The binder covered a patch of a secreted protein from Actinomycetes, made up of a short helical stretch and the loops around it. This surface mixed aromatic and aliphatic side chains with acidic groups and an arginine.

Target sequence: MRKLGTLVTSLGLLALGAAFPSTAQAAPQQGYYCDQTWSQTGRDGYVRAWSGFDCTGTLLGAAYDNDLSWGDQGGAFQNRDAYEVKSVMNNGYVGGRDVVAFYEIHNSGASYVCLSPYELYADDITDNHFTSGAPVNHIAFHRWMTAADCAGNSWLT

The starting design was a 64-residue helical minibinder: VTIEEVKAMLERLVKKNERRGQFLLERFERILRENENGSPSDKASFEERLRETAALARKAARRQ

Co-folded model of the target and the binder:
Amino acid sequence: MRKLGTLVTSLGLLALGAAFPSTAQAAPQQGYYCDQTWSQTGRDGYVRAWSGFDCTGTLLGAAYDNDLSWGDQGGAFQNRDAYEVKSVMNNGYVGGRDVVAFYEIHNSGASYVCLSPYELYADDITDNHFTSGAPVNHIAFHRWMTAADCAGNSWLT
Amino acid sequence: VTIEEVKAMLERLVKKNERRGQFLLERFERILRENENGSPSDKASFEERLRETAALARKAARRQ
């Protein structure tokens, strides 16, 4: 196995010698763009959602508080956001109610999935499951809660 | 986490995922440079950004 100690040097040479076209053809599920977005936003107290994987596409909204219906008008998430969402980010401050629970069914607390402030984001929610076992292919609403409230439950990764 | 621990994590990550590893290594180096030029009052911010870089590296290592 060769050491990768020369990769830092190779980065400098790649930046100087070969300008690859920036056509990101289709690798949104690698987490690369979510990493960039986190580096620009950090912890500012919001939960965010995007219509594309890997924090790409349209920013559907950013909520500081709970949003008890993503499908209604009003609040940070509205209209079709419940069904367009593909990736989410927990930019919440650490402490207190710093976990975001995303719920499957409007007006029901029975099925949800949690995103830890230490997991940071889920670049593809659709390969995760609610506590019901259903795939996370839509989000009806969200609430901020404590880690204890989510202990032993389903967690987004 | 320590600087040495994060560096080791990122060196391993580059072997598994060169693109994400290189981006996070560049972030790490930037955080170190900014810390060298910062005041003592910025120590908590540096430590938080170091912890965040470690979290990003762990997440990338899980291949999310």

All structures and binding outcomes described here were predicted, and none was measured. Each round made one edit to the baseline, the best design up to that point.

Round 1 tested A55Y in the binder's third helix. The starting design had no reliable pose on the target, so Ala55 had no assignable partners. In the model, the edit made the binder less sticky toward the target. The variant also lacked a dependable pose, leaving the cost of the added ring unexplained.

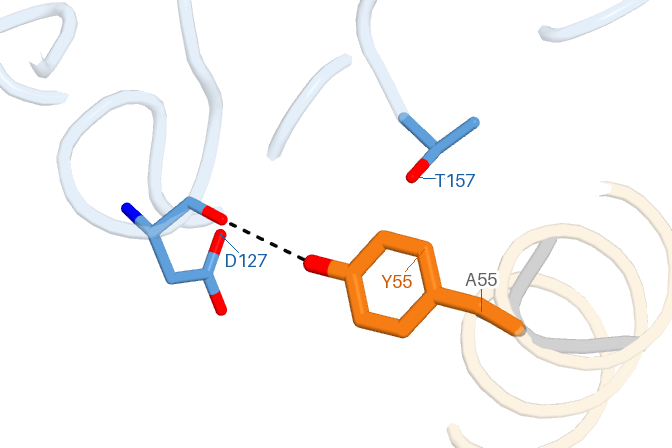
A55Y near target Asp127 and Thr157, with the old side chain gray, the new one orange and target residues blue, as in all close-ups. In every panel, a dashed line is a polar contact in that particular model; the text goes by what most predictions agree on, which may be fewer bonds.

Round 2 put a positive charge next door with L56K, where the leucine likewise had no known contacts. This was expected to weaken the complex. Placement remained uncertain, so no particular interaction could be blamed.

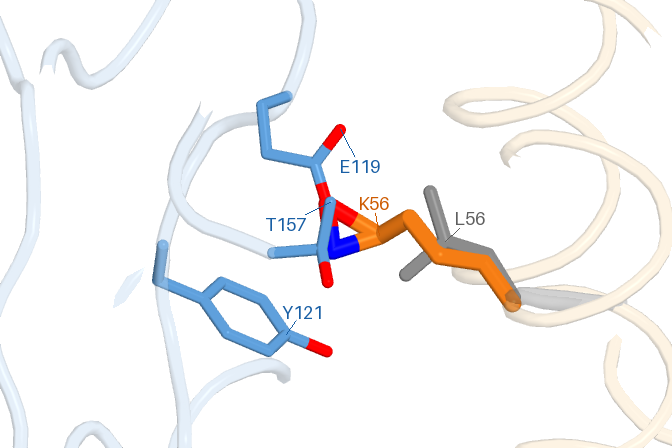
L56K with target Glu119, Tyr121 and Thr157.

Round 3 returned to the still unplaced Ala55 with A55G. Computationally, this binder bound unfavorably compared with the baseline. No pose emerged, although glycine's tendency to destabilize helices may have contributed.

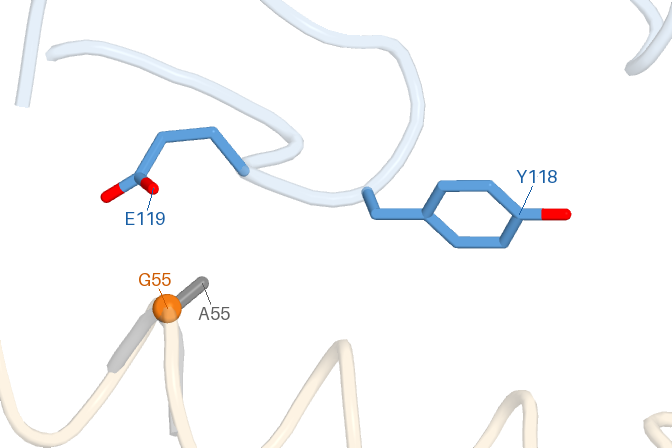
A55G with target Tyr118 and Glu119.

In round 4, E52W replaced a third-helix glutamate whose partners were also undefined. The modelled binder became less sticky. It again had no trustworthy pose from which to read a cause.

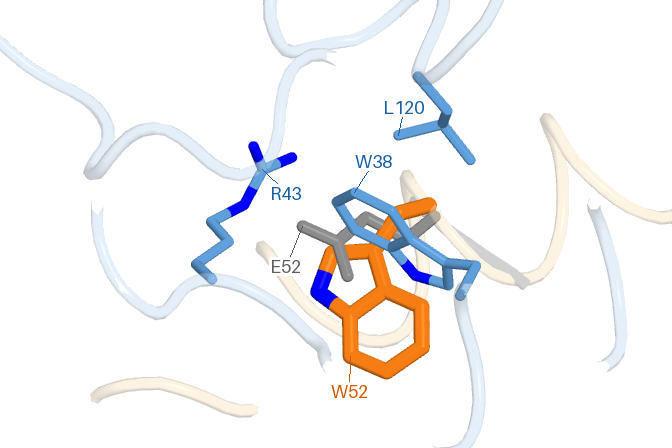
E52W with target Trp38, Arg43 and Leu120.

Round 5 revisited Leu56, still without defined contacts, through L56M. The edit was expected to strengthen the complex, and it entered the baseline. The binder now adopted a credible pose, with Met56 resting against target Asp35, Trp38 and Leu120. Methionine's flexible, unbranched, nonpolar chain probably fitted this largely hydrophobic spot better than branched leucine or charged lysine.

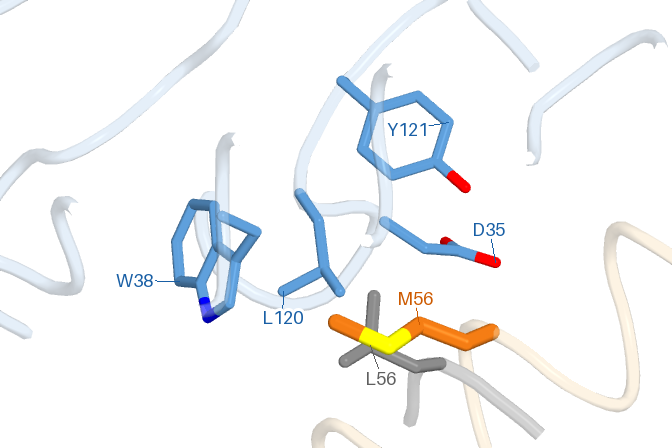
L56M with target Asp35, Trp38, Leu120 and Tyr121.

Round 6 tested A55R, at an alanine that now touched target Leu120. Computationally, the variant bound comparably to the baseline and was not kept. Arg55 retained that contact and reached target Glu119, forming a salt bridge. An exposed ion pair may gain little once the costs of displacing water and ordering a long side chain are paid.

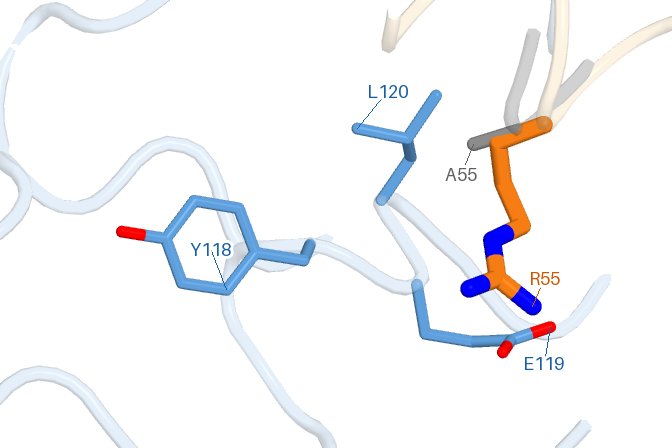
A55R with target Tyr118, Glu119 and Leu120.

In round 7, M56H replaced the methionine lying against target Asp35, Trp38 and Leu120. The predicted binder was far less sticky, and its pose was no longer reliable. A rigid, polar ring presumably could not follow the surface as methionine had.

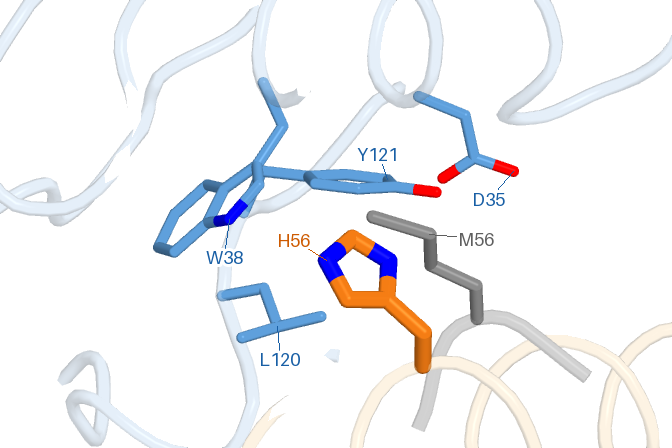
M56H with target Asp35, Trp38, Leu120 and Tyr121.

Round 8 moved to the binder's second helix with R20P. Arg20 lay against target Gly31 and Tyr32, formed a salt bridge with Asp35, and hydrogen-bonded to Tyr121 and the Gln30 backbone. The edit was expected to weaken the complex. No clear pose survived, plausibly because proline offers none of those polar bonds and can distort a helix.

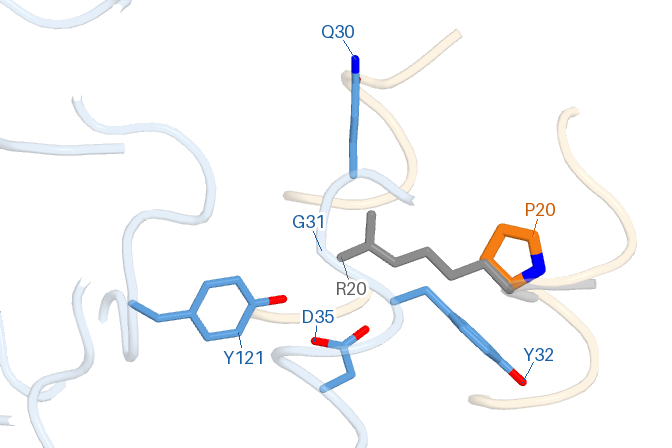
R20P with target Gln30, Gly31, Tyr32, Asp35 and Tyr121.

Round 9 tested P40V at a binder loop residue with no lasting target contact. Computed binding was comparable to the baseline, and proline stayed. The valine made no persistent contact either, which probably explained the indifference.

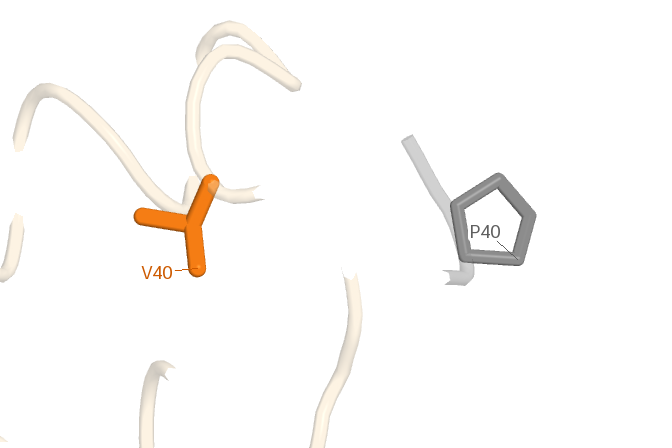
P40V, with no target residue close enough to be drawn.

Round 10 reversed a third-helix charge with R51E, where the arginine had no stable partner on the target. In the model, the binder was about as sticky as before, and the edit was dropped. Glu51 also found no partner, suggesting that charge mattered little here.

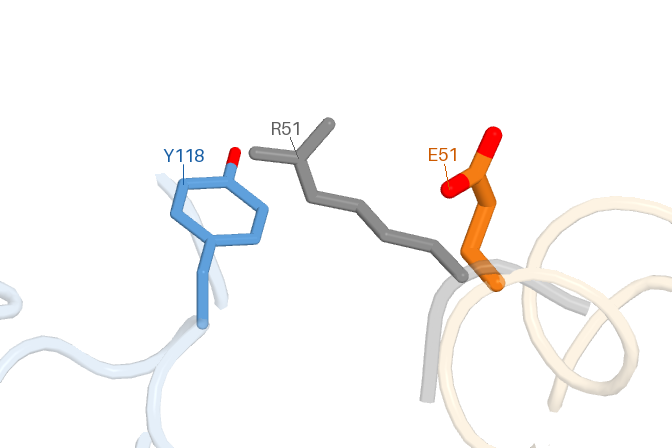
R51E with target Tyr118.

In round 11, E52D shortened a glutamate that touched target Trp38 and Leu120, hydrogen-bonded to Trp38 and formed a salt bridge with Arg43. The edit was expected to strengthen the complex and was carried forward. Asp52 kept the salt bridge and the packing on Trp38, but not the hydrogen bond or the Leu120 contact. Elsewhere, binder Phe23 reached target Ser39, and binder Glu48 lost its own bridge to Arg43. The shorter acid may have let the helices settle more comfortably, though the contacts alone did not explain the gain.

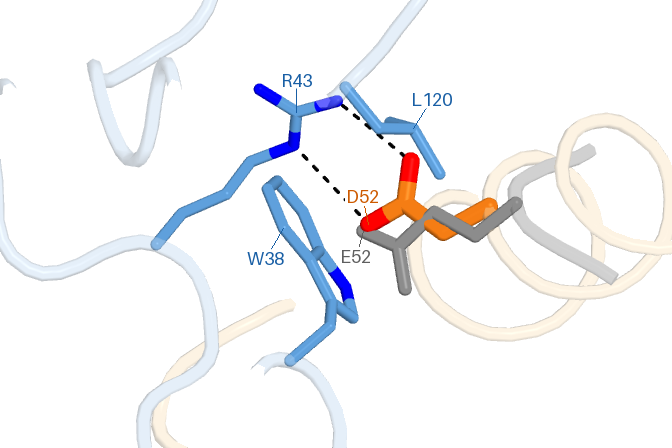
E52D with target Trp38, Arg43 and Leu120.

Round 12 tested D52F on the aspartate now engaging target Trp38 and Arg43. Computationally, the variant bound much less favorably than the baseline. It had no dependable pose, probably because the ring removed the arginine's charge partner and demanded more room.

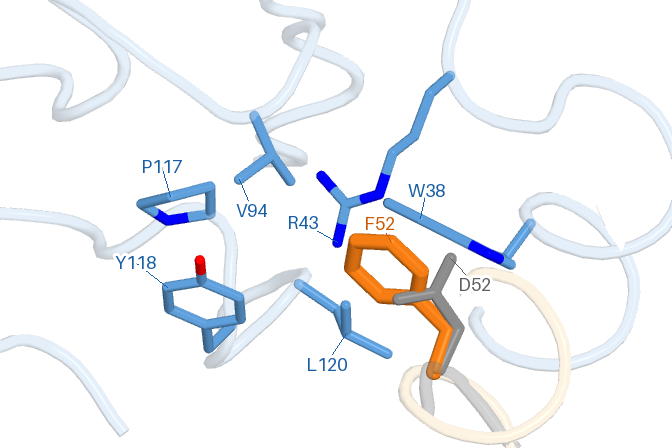
D52F laid onto the earlier pose, with target residues including Trp38, Arg43 and Leu120.

Round 13 replaced the same salt-bridging aspartate through D52I. The modelled binder was far less sticky and again could not be placed. Since isoleucine is smaller than phenylalanine, the shared loss of the acid seemed a likelier cause than bulk alone, consistent with the earlier tryptophan result.

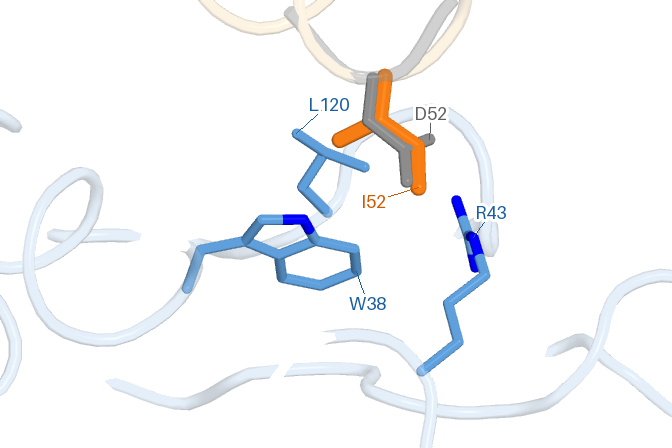
D52I laid onto the earlier pose, with target Trp38, Arg43 and Leu120.

In round 14, R20Y replaced the arginine that linked target Gln30, Gly31, Tyr32, Asp35 and Tyr121. This was expected to weaken the complex. Tyr20 touched target Gln29 and Tyr32 and hydrogen-bonded to Asp35, while binder Arg63 picked up the Gln30 backbone. However, binder Arg19, Phe23 and Leu24 lost their contacts with target Tyr32, Ser39 and Asp35, respectively. The large ring may have nudged the second helix away from the surface.

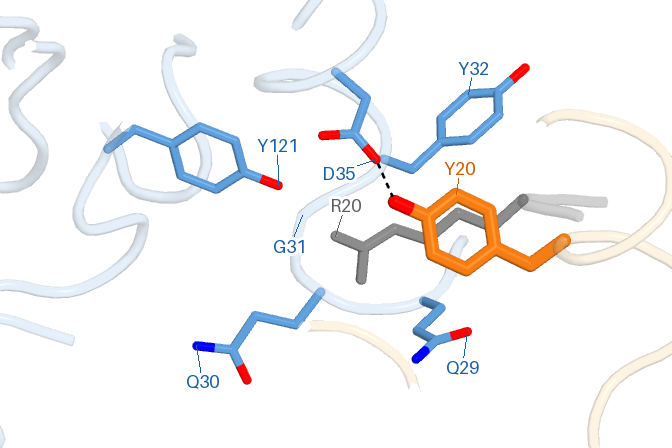
R20Y with target Gln29, Gln30, Gly31, Tyr32, Asp35 and Tyr121.

Round 15 tested F23L in the second helix, where the phenylalanine lay across target Tyr32, Asp35, Gln36 and Ser39. Computationally, the variant bound favorably compared with the baseline and replaced it. Leu23 kept all of these partners except Ser39. A smaller hydrophobic group perhaps sat more easily against the target's helix.

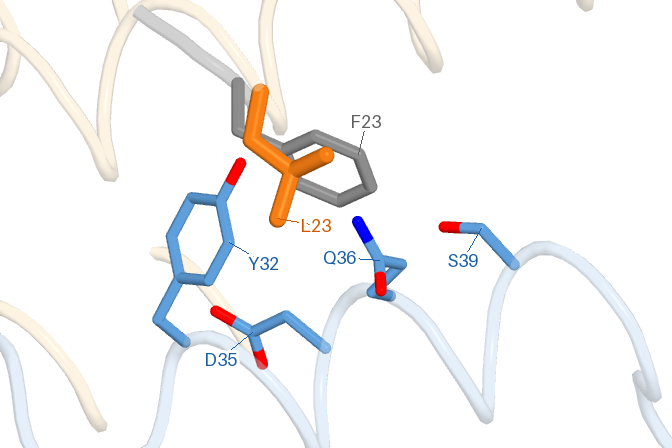
F23L with target Tyr32, Asp35, Gln36 and Ser39.

Round 16 tested R20H, with Arg20 still bonded to target Gln30, Asp35 and Tyr121 and lying against Gly31 and Tyr32. In the model, the edit made the binder stickier, and it was retained. His20 kept the Gly31 and Tyr32 packing and hydrogen-bonded to Asp35, giving up the salt bridge and the other bonds. Binder Ala44 gained contact with target Arg43, while binder Asp52 left Trp38. Given the proline and tyrosine results, this position seemed to suit a compact hydrogen-bond donor, with no need for arginine's charge.

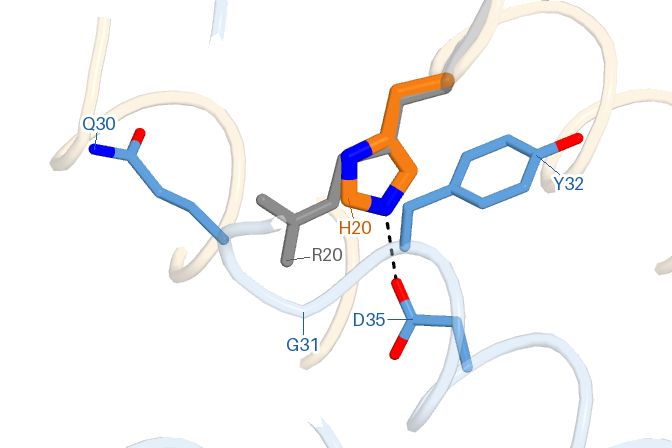
R20H with target Gln30, Gly31, Tyr32 and Asp35.

In round 17, K59Y replaced a third-helix lysine that formed a salt bridge with target Glu119, lay along Tyr121 and hydrogen-bonded to the backbone of both. The edit was expected to weaken the complex greatly. The pose became unreliable, likely because tyrosine could not reproduce an ammonium group serving several acceptors at once.

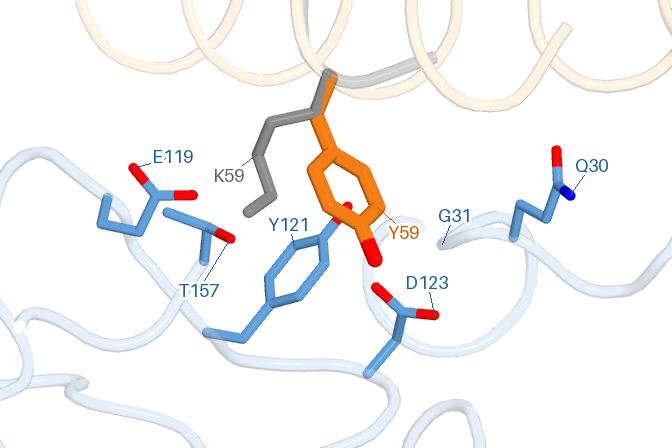
K59Y laid onto the earlier pose, with target residues including Glu119, Tyr121 and Asp123.

Round 18 reversed another third-helix charge with E48K, at a glutamate that touched only target Val94. Computed binding was far less favorable than for the baseline, and no convincing pose remained. That modest contact hardly accounted for the drop, but a lysine here may have been repelled by nearby target Arg43.

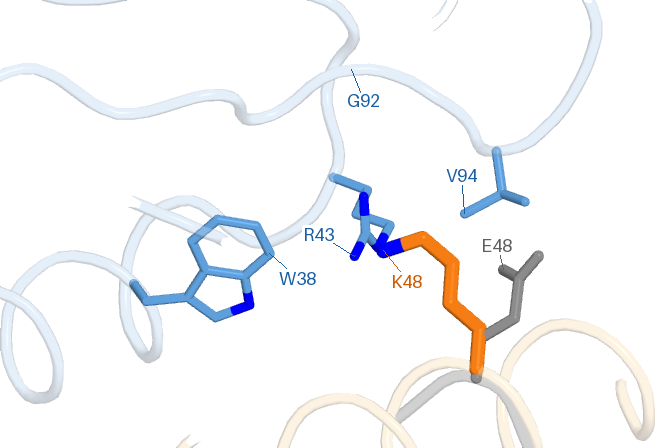
E48K laid onto the earlier pose, with target Trp38, Arg43, Gly92 and Val94.

Round 19 tested R19L at a second-helix arginine resting against target Tyr32. The modelled binder was about equally sticky, so the baseline stood. Leu19 touched target Pro28 as well as Tyr32, and binder Asp52 regained Trp38. Either side chain apparently supplied enough nonpolar surface for the tyrosine.

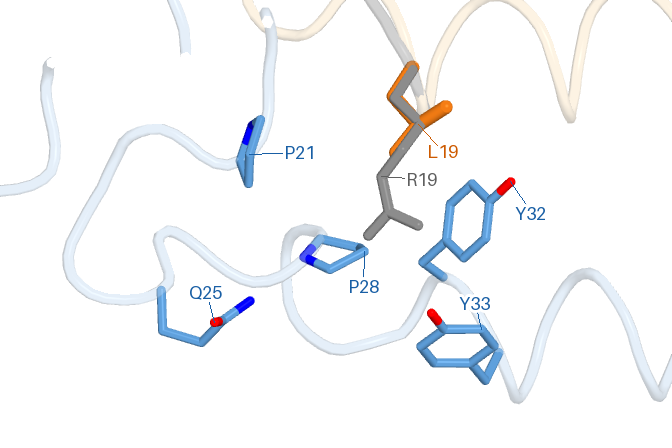
R19L with target Pro21, Gln25, Pro28, Tyr32 and Tyr33.

The best design overall carried L56M, E52D, F23L and R20H. It had a confidently modelled interface and was predicted to bind far better than the start.

Final sequence: VTIEEVKAMLERLVKKNERHGQLLLERFERILRENENGSPSDKASFEERLRDTAAMARKAARRQ

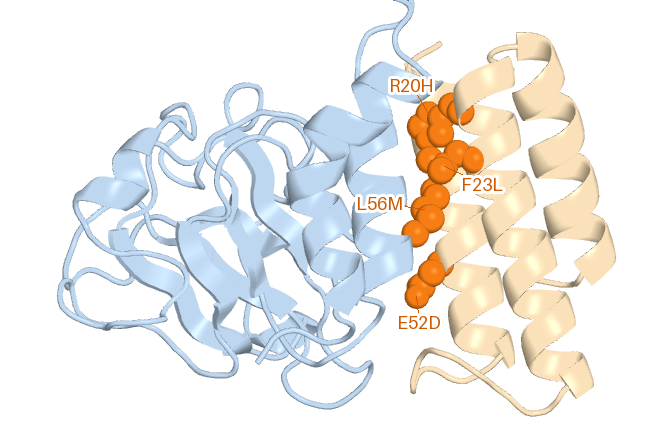
The final complex, with the target pale blue, the binder pale orange and side chains differing from the start shown as orange spheres.

The predictions favored a binder that gripped this target with two helices. On the third helix, they favored flexible, nonpolar Met56 against target Trp38 and Leu120, a short acid at position 52 facing target Arg43, and Lys59 addressing target Glu119 and the adjacent backbone. On the second, they favored a compact donor at position 20 for target Asp35 and a medium-sized hydrophobic residue at position 23 beside target Tyr32 and Gln36. Binder Arg27 and Arg63 added polar links to target Ser39 and Asp123, although neither was varied.

Binder positions 19, 40 and 51 tolerated the substitutions tried, and an extra salt bridge from position 55 brought no predicted gain. The models disfavored lysine or histidine at 56, hydrophobic residues at 52, a positive charge at 48, tyrosine at 59, and proline or tyrosine at 20. Tyrosine and glycine at 55 were also disfavored, though only in the starting design. Across the interface, fit and charge matching appeared to matter more than larger side chains or additional contacts.